# Designing a minibinder for a DUF4145 domain protein

The target is a DUF4145 domain-containing protein from the Terrabacteria group. Its site is a mostly helical surface with adjoining loops, and the binder is a 64-residue protein of three helices.

Target sequence: MDNDKPIPETLFEYPSEIDKISKEFKNIIIQSSNAEGLKFDHLAGIGYRKAIEFLVKDYLIKCKNEDETKISTQQLGQCISKIDDARINNLARAASWIGNDETHYVRKHVDKDVQDLKKFLHALTALVSLEISVHEANEFINKD

Starting binder: NGGGEEDEEEVAEELMPILRQLFRLFADGADDDEIVAFLEEKIAETENPEVREVLELLKKLFNQ

Backbone model:
């Protein structure tokens, strides 16, 4: 399958560069989109929240060369604190509040919370994708 | 001006309070139009292009 193609029939489209660093993100987005399409809003929210975690952790491992074993066992908030790009850091933190029952951010309109979470997740994927593209361009320039 | 670290600190110092205010609007039940209006206000106020970039991106997403 072409890495640049969006996944047909998903309710959450994102830049294909993300697939280069996180297969877990791709898989959970498919599951979350399916749950959302069936109106399983709680499951969709949990899934999109998990997508943030996969994205942040795989970004640190694959783009920032952090140790996979350490990152995999670290809490998401601590991983977010390791992100030195303030835009990515702050967006990831804000997104983690919307989908996380443990932060006591609970709204009675779960479907609206899912849509708000997706907006922050879209913004986050756009910034991470841009960094992946810049990194690849730098590697190309530095080959030889 | 090895500004990368100082630039990131300036962005974080400005952006996180804006995101916290936005989060409060969510808790208060603000609709997308109210969110867009808030973002437009903050876009007009900021002099930091990286903060503006994030706010413009969020505005596009809430204005769909």
């Amino acid at each position: 399958m072409d890495n640049d193609k969006p996944i047909p029939e998903t309710l959450f489209e994102y830049p294909s560069e993300i697939d280069k660093i996180s297969k877990e993100f791709k898989n959970i987005i498919i599951q979350s989109s399916n749950a959302e399409g069936l109106k399983f809003d709680h499951l969709a929210g949990i899934g999109y929240r998990k997508a943030i975690e996969f994205l942040v952790k795989d970004y640190l491992i694959k783009c920032k060369n952090e140790d996979e074993t350490k990152i995999s066992t670290q809490q998401l908030g601590q991983c977010i604190s390791k992100i030195d790009d303030a835009r990515i850091n702050n967006l990831a933190r804000a997104a983690s509040w919307i989908g996380n029952d443990e932060t006591h951010y609970v709204r009675k309109h779960v479907d609206k919370d899912v849509q708000d979470l997706k907006k922050f997740l879209h913004a986050l994927t756009a910034l991470v994708s841009l960094e992946i593209s810049v990194h690849e361009a730098n590697e190309f320039i530095n080959k030889d | 001006n090895g500004g990368g670290e100082e630039d990131e600190e300036e962005v974080a110092e400005e952006l996180m309070p804006i995101l916290r205010q936005l989060f409060r609007l969510f808790a208060d039940g603000a609709d997308d139009d109210e969110i867009v209006a808030f973002l437009e206000e903050k876009i007009a106020e900021t002099e930091n292009p990286e903060v503006r970039e994030v706010l413009e991106l969020l505005k596009k997403l809430f204005n769909q």

All structures and binding effects here come from computation, not experiment. Each candidate is compared with the parent sequence, the best design so far. Swapped residues are the binder's, and the residues they touch are the target's. Swaps come in pairs, so neither can be judged alone.

1. This candidate has glutamine in place of Leu22, which rests against target Phe120, and asparagine in place of Glu50, which grazes Arg87. Is predicted binding better or worse? Much worse, and no reliable complex emerges. A polar amide is probably a poor substitute for leucine beside an aromatic ring.

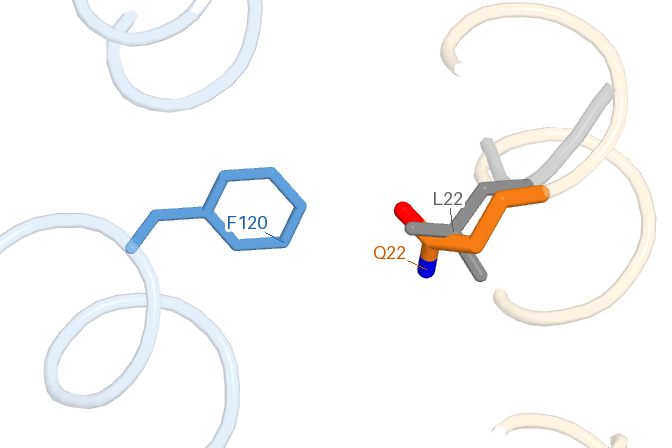
Glutamine in place of Leu22 near Phe120, with the old side chain gray, the new one orange and target residues blue. Each close-up shows one of several predicted models, with close polar atoms joined by dashes; a bond that most other predictions lack is treated as absent in the text.

2. What verdict would you give leucine in place of Arg20, which lies against target Trp97, and serine in place of Val54, which meets Arg87 and Leu91? Unfavorable; predicted binding drops sharply, and the binder's placement is uncertain. Serine may be too small and polar to cover Leu91.

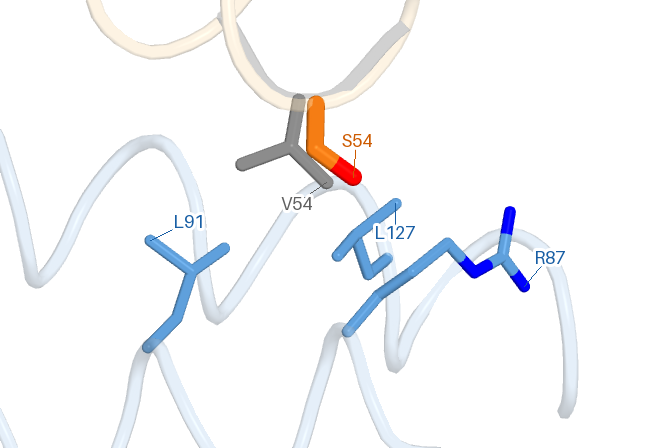
Serine in place of Val54, with target Arg87, Leu91 and Leu127.

3. Histidine goes in place of Ala12, which brushes target Ala86 and Asn90, and tyrosine in place of Leu58, which contacts Leu91 and Phe120. Does this reduce predicted affinity? Yes, greatly, leaving no trustworthy binding geometry. Both side chains grow, and position 58 may need leucine's particular shape.

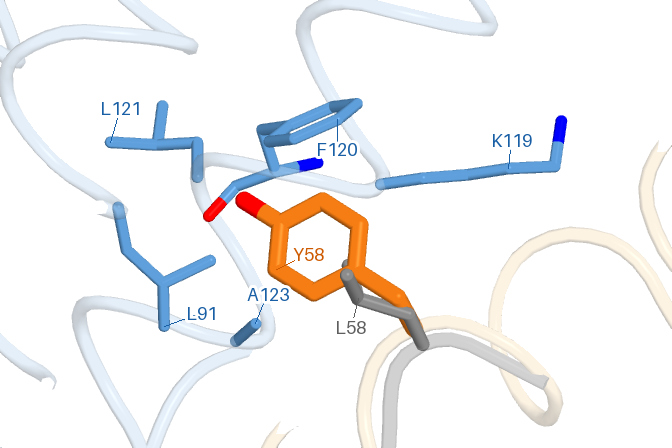
Tyrosine in place of Leu58, with target Leu91, Phe120 and their neighbors.

4. Phe26 touches target Ile98, Tyr105, Asp116 and Phe120, while Phe62 touches Lys119 and Phe120. Is binding better or worse with histidine in place of Phe26 and tyrosine in place of Phe62? Neither; predicted binding looks about equal, so the parent sequence stays. His26 hydrogen-bonds to Asp113 and Asp116, makes a backbone hydrogen bond with Arg107 and touches Lys112. Tyr62 meets Asp116 and Lys119, and the binder's Met16 loses its backbone hydrogen bond with Asn90. The polar gains plausibly offset the lost hydrophobic contacts.

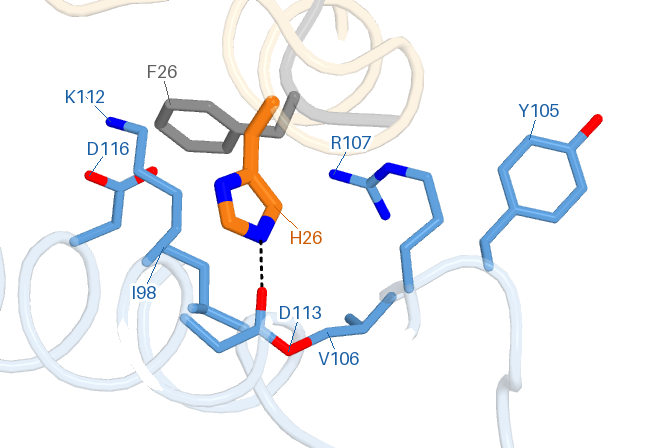
Histidine in place of Phe26, with target residues including Arg107, Asp113 and Asp116.

5. How would you judge tyrosine in place of Phe23, which sits against target Trp97, Ile98 and Tyr105, with isoleucine in place of Leu57, which touches Ala123? Unfavorable; computed binding falls steeply, with no dependable docking. The added hydroxyl may suit this hydrophobic patch poorly, and isoleucine's branching could disturb the fit at Ala123.

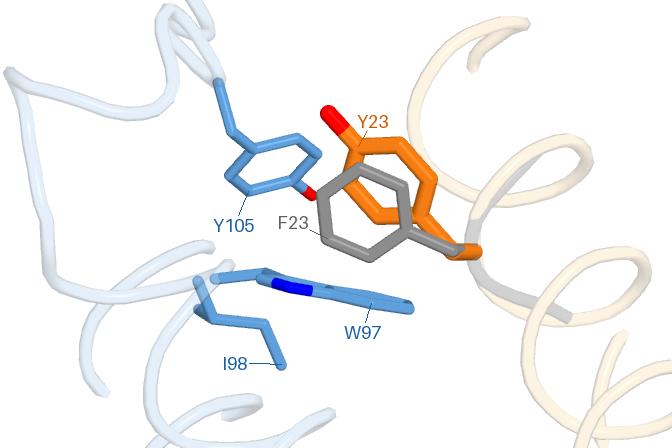
Tyrosine in place of Phe23, with target Trp97, Ile98 and Tyr105.

6. Take valine in place of Leu22, the contact to target Phe120, and histidine in place of Ala27, which skims Tyr105. Does expected affinity fall? Yes, a long way, and the complex cannot be modelled with confidence. Valine may fall short of Phe120, while histidine may crowd the Tyr105 loop.

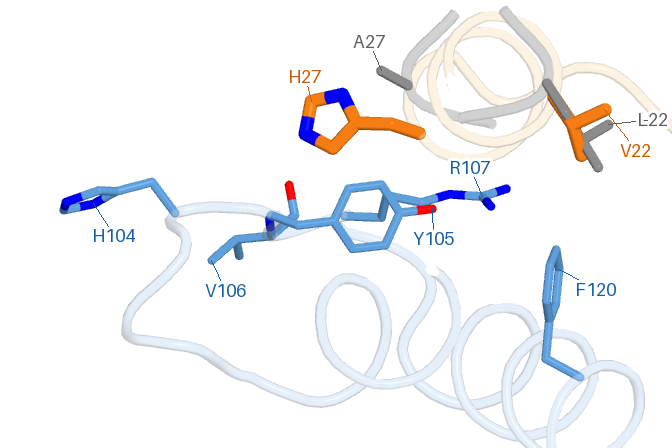
Histidine in place of Ala27 and valine in place of Leu22, with target residues including Tyr105 and Phe120.

7. Leu19 lies against target Asn90 and Ala94, and Arg20 against Trp97. Do alanine in place of Leu19 and lysine in place of Arg20 leave binding stronger or weaker? Far weaker in the prediction, which finds no convincing arrangement. Lysine keeps the charge, so a gap left by alanine seems the likelier cause.

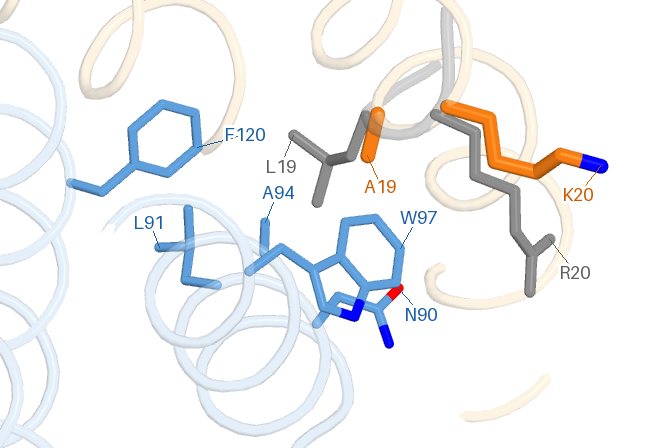
Alanine in place of Leu19 and lysine in place of Arg20, with target residues including Asn90, Ala94 and Trp97.

8. Leu58 and Phe62 share target Phe120, and also touch Leu91 and Lys119 respectively. What is your verdict on valine in place of Leu58 and glutamate in place of Phe62? Strongly unfavorable for predicted binding, with the placement unresolved. Glutamate might pair with Lys119, but both swaps probably strip hydrophobic cover from Phe120.

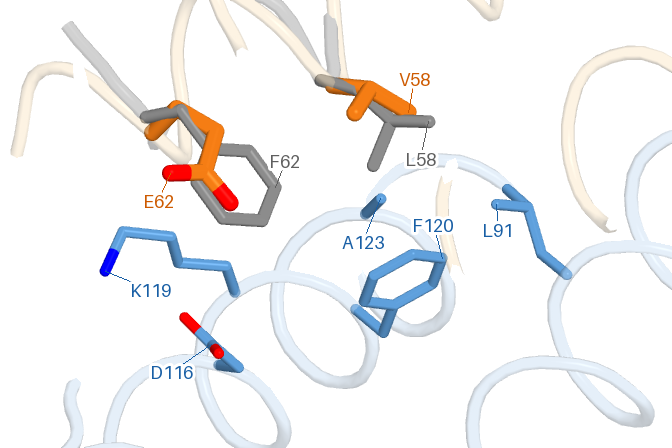
Valine in place of Leu58 and glutamate in place of Phe62, with target residues including Leu91, Lys119 and Phe120.

9. Glu8 hydrogen-bonds to the backbone of target Ala86 while touching the like-charged Asp85, and Glu50 grazes Arg87. Do leucine in place of Glu8 and glutamine in place of Glu50 lower modelled affinity? Yes, severely, and no reliable complex forms. Leucine cannot make that hydrogen bond, which may matter more than relieving the repulsion.

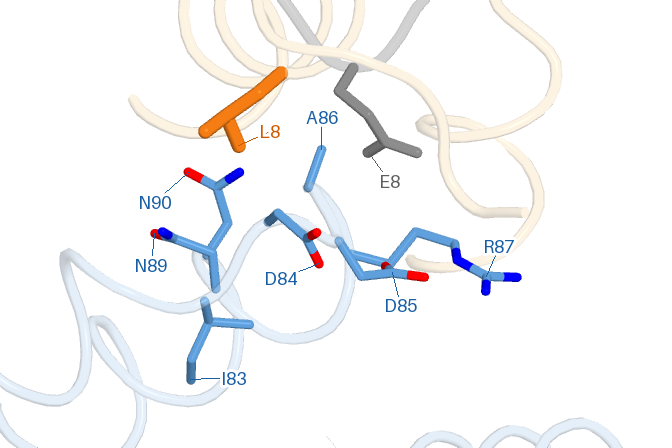
Leucine in place of Glu8, with target residues including Asp85 and Ala86.

10. Arginine goes in place of Gly29, a loop residue without steady target contact, and glycine in place of Asp32, which sits near Asp116 and forms salt bridges with Lys112 and Lys119. Better or worse? Predicted binding is far worse, with an uncertain geometry. Glycine cannot make salt bridges, and both swaps could alter the turn into helix 2.

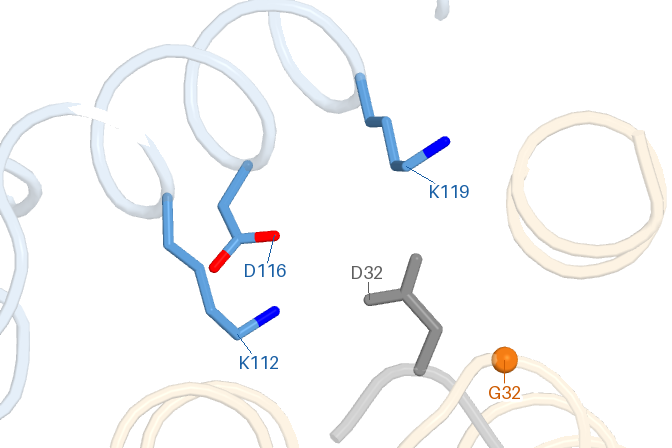
Glycine in place of Asp32, with target Lys112, Asp116 and Lys119.

11. How do you rate valine in place of Ala12, lightly touching target Ala86 and Asn90, with asparagine in place of Phe23, which meets Trp97, Ile98 and Tyr105? Unfavorable; expected binding plunges, and no docking is credible. Asparagine, like tyrosine earlier, brings a polar group to a patch that seems to prefer hydrocarbon.

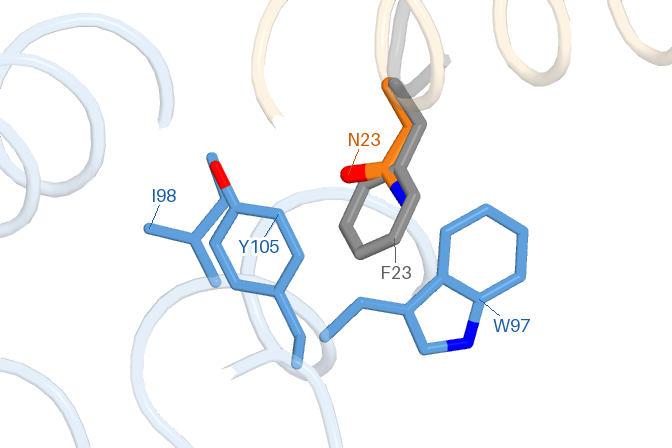
Asparagine in place of Phe23, with target Trp97, Ile98 and Tyr105.

12. Consider histidine in place of Glu8, beside target Asp85 and Ala86, and histidine in place of Leu57, against Ala123. Is predicted affinity reduced? Yes, heavily, and the binder has no well-defined position. The rings may neither reproduce glutamate's hydrogen bond nor match leucine's hydrophobic fit.

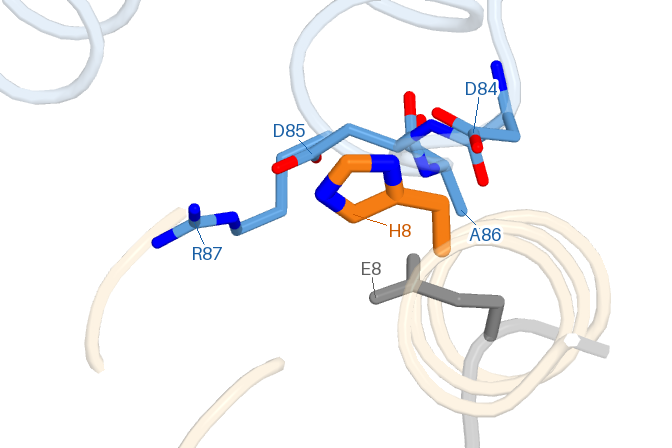
Histidine in place of Glu8, with target Asp84, Asp85, Ala86 and Arg87.

13. Phe26 contacts target Ile98, Tyr105, Asp116 and Phe120, and Glu53 forms a salt bridge with Arg87. Is binding better or worse with leucine in place of each? Far better in the prediction, and this becomes the parent sequence. Leu26 keeps Asp116 and Phe120, while Leu53 only brushes Arg87 and Leu127. The binder's Glu50 takes over the Arg87 salt bridge, and its Ala30 gains a backbone hydrogen bond with Lys112. Phe23 loses Tyr105, and Asp32 loses its bridge to Lys112. The smaller residue at 26 may let the helices seat more comfortably, though either swap could be responsible.

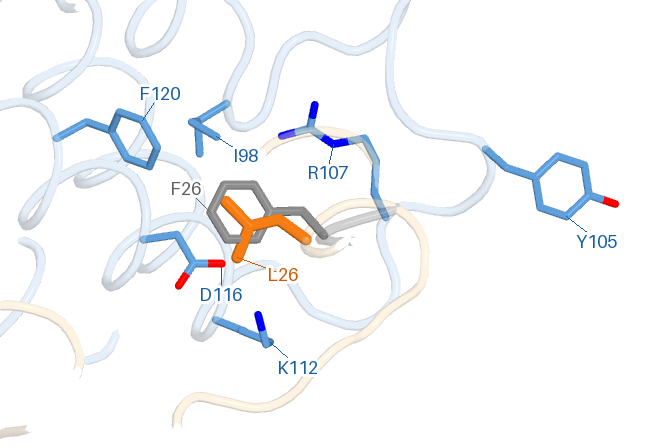
Leucine in place of Phe26, with target residues including Ile98, Tyr105, Asp116 and Phe120.

14. What verdict suits alanine in place of Gly2, which has no steady target contact, and leucine in place of Phe23, now touching Trp97 and Ile98? Favorable; predicted binding goes up, and both swaps join the parent sequence. Leu23 keeps both partners and adds Ala94, while the binder's Met16 loses contact with Arg93. Ala2 makes no steady contact either, so a closer hydrophobic fit at 23 is the likelier, though unproven, explanation.

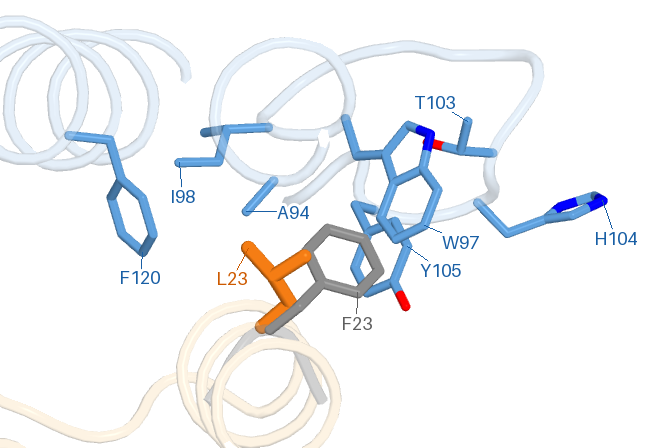
Leucine in place of Phe23, with target residues including Ala94, Trp97 and Ile98.

15. Arg20 now only grazes target Trp97, and Ala27 rests against Tyr105. Do methionine in place of Arg20 and glycine in place of Ala27 reduce computed affinity? Yes, by a wide margin. Neither new residue holds a steady contact. Glycine removes the methyl group facing Tyr105 and may also loosen helix 1.

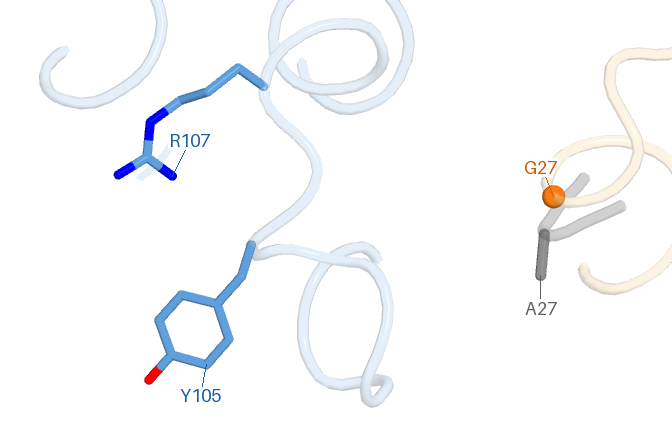
Glycine in place of Ala27, with target Tyr105 and Arg107.

16. Try glutamine in place of Glu8, which hydrogen-bonds to target Ala86 near Asp85, with glycine in place of Ala27, the Tyr105 contact. Stronger or weaker? Predicted binding is much weaker. The binder shifts, and neither position keeps a steady contact. These residues may normally secure opposite ends of helix 1.

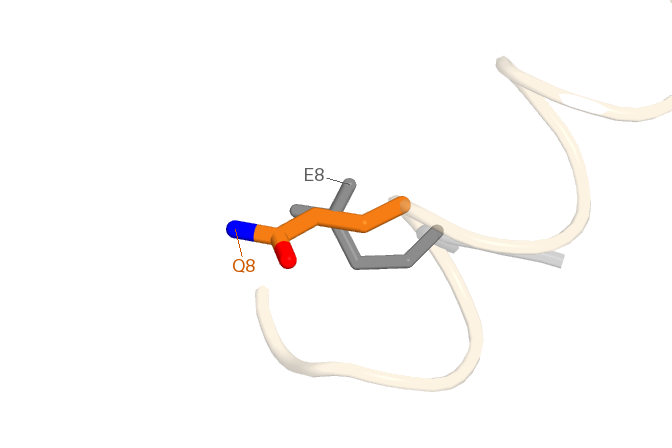
Glutamine in place of Glu8, with the old binder laid onto the new pose and no target residue close enough to draw.

17. What do you make of lysine in place of Glu8, next to target Asp85 and Ala86, and lysine in place of Leu58, against Leu91 and Phe120? Very unfavorable for predicted binding, with no dependable complex. Lys8 might attract Asp85, but it cannot accept a hydrogen bond as glutamate can, and Lys58 would probably bury a charge.

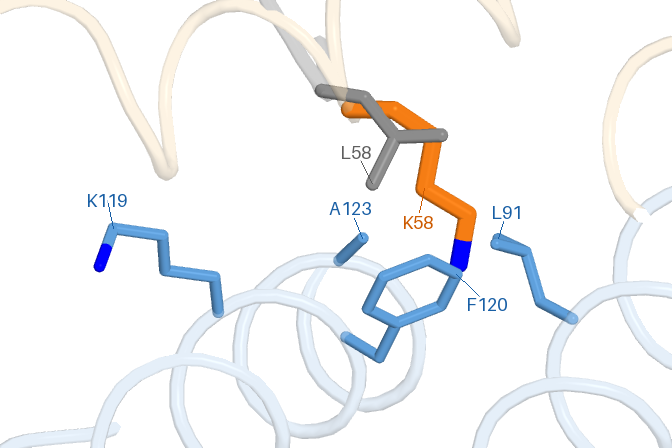
Lysine in place of Leu58, with target Leu91, Lys119, Phe120 and Ala123.

18. Glutamine goes in place of Glu8, hydrogen-bonded to target Ala86, and valine in place of Ile35, which has no steady target contact. Does modelled affinity drop? Yes, sharply. Gln8 now touches Phe40, outside the site, and Val35 still makes no steady contact. The binder also loses its Met16 contact with Trp97, its Glu50 bridge to Arg87 and its Leu57 contact with Leu127. Glu8 may help orient helix 1, though valine could also unsettle the binder's fold.

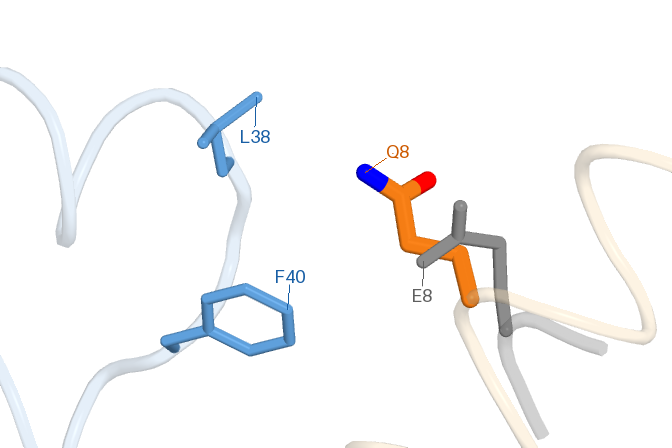
Glutamine in place of Glu8, with target Leu38 and Phe40 and the old binder laid onto the new pose.

The best design is candidate 14, carrying Ala2, Leu23, Leu26 and Leu53. Its modelled interface is confident, and it is predicted to bind far better than the starting binder.

Final binder: NAGGEEDEEEVAEELMPILRQLLRLLADGADDDEIVAFLEEKIAETENPEVRLVLELLKKLFNQ

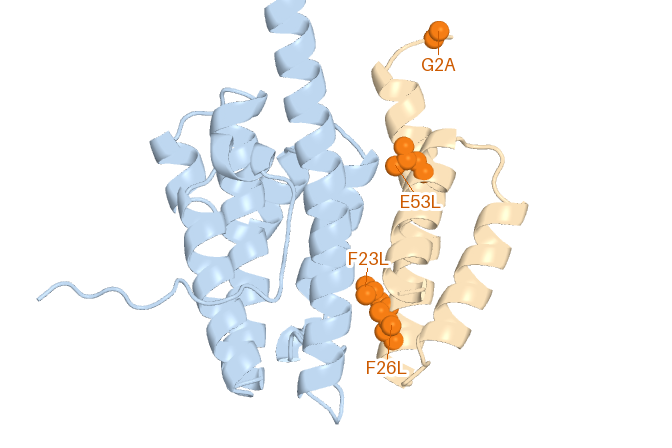
The final complex, with the target pale blue, the binder pale orange and side chains that differ from the start as orange spheres.

The predictions favor a hydrophobic face built from binder helices 1 and 3. On helix 1, Val11, Leu15, Met16 and Leu19 follow target Ala86, Asn90, Ala94 and Trp97. Leucine suits position 23, against Ala94, Trp97 and Ile98, and positions 22 and 26, against Phe120, while Ala27 meets Tyr105. On helix 3, Val54 and Leu58 cover target Leu91, Leu57 and Leu61 cover Ala123, and Leu58 and Phe62 flank Phe120.

At the rim, the predictions favor acidic binder residues: Glu8 for the target's Ala86 backbone, Asp32 for Lys119 and Glu50 for Arg87. They disfavor replacing Glu8, putting glycine at 27, adding polar groups at 22, 23, 54, 57 or 58, and shortening the leucines at 19, 22 or 58, although each warning rests on paired swaps. Polar rings at 26 and 62 together appear tolerated but bring no predicted gain.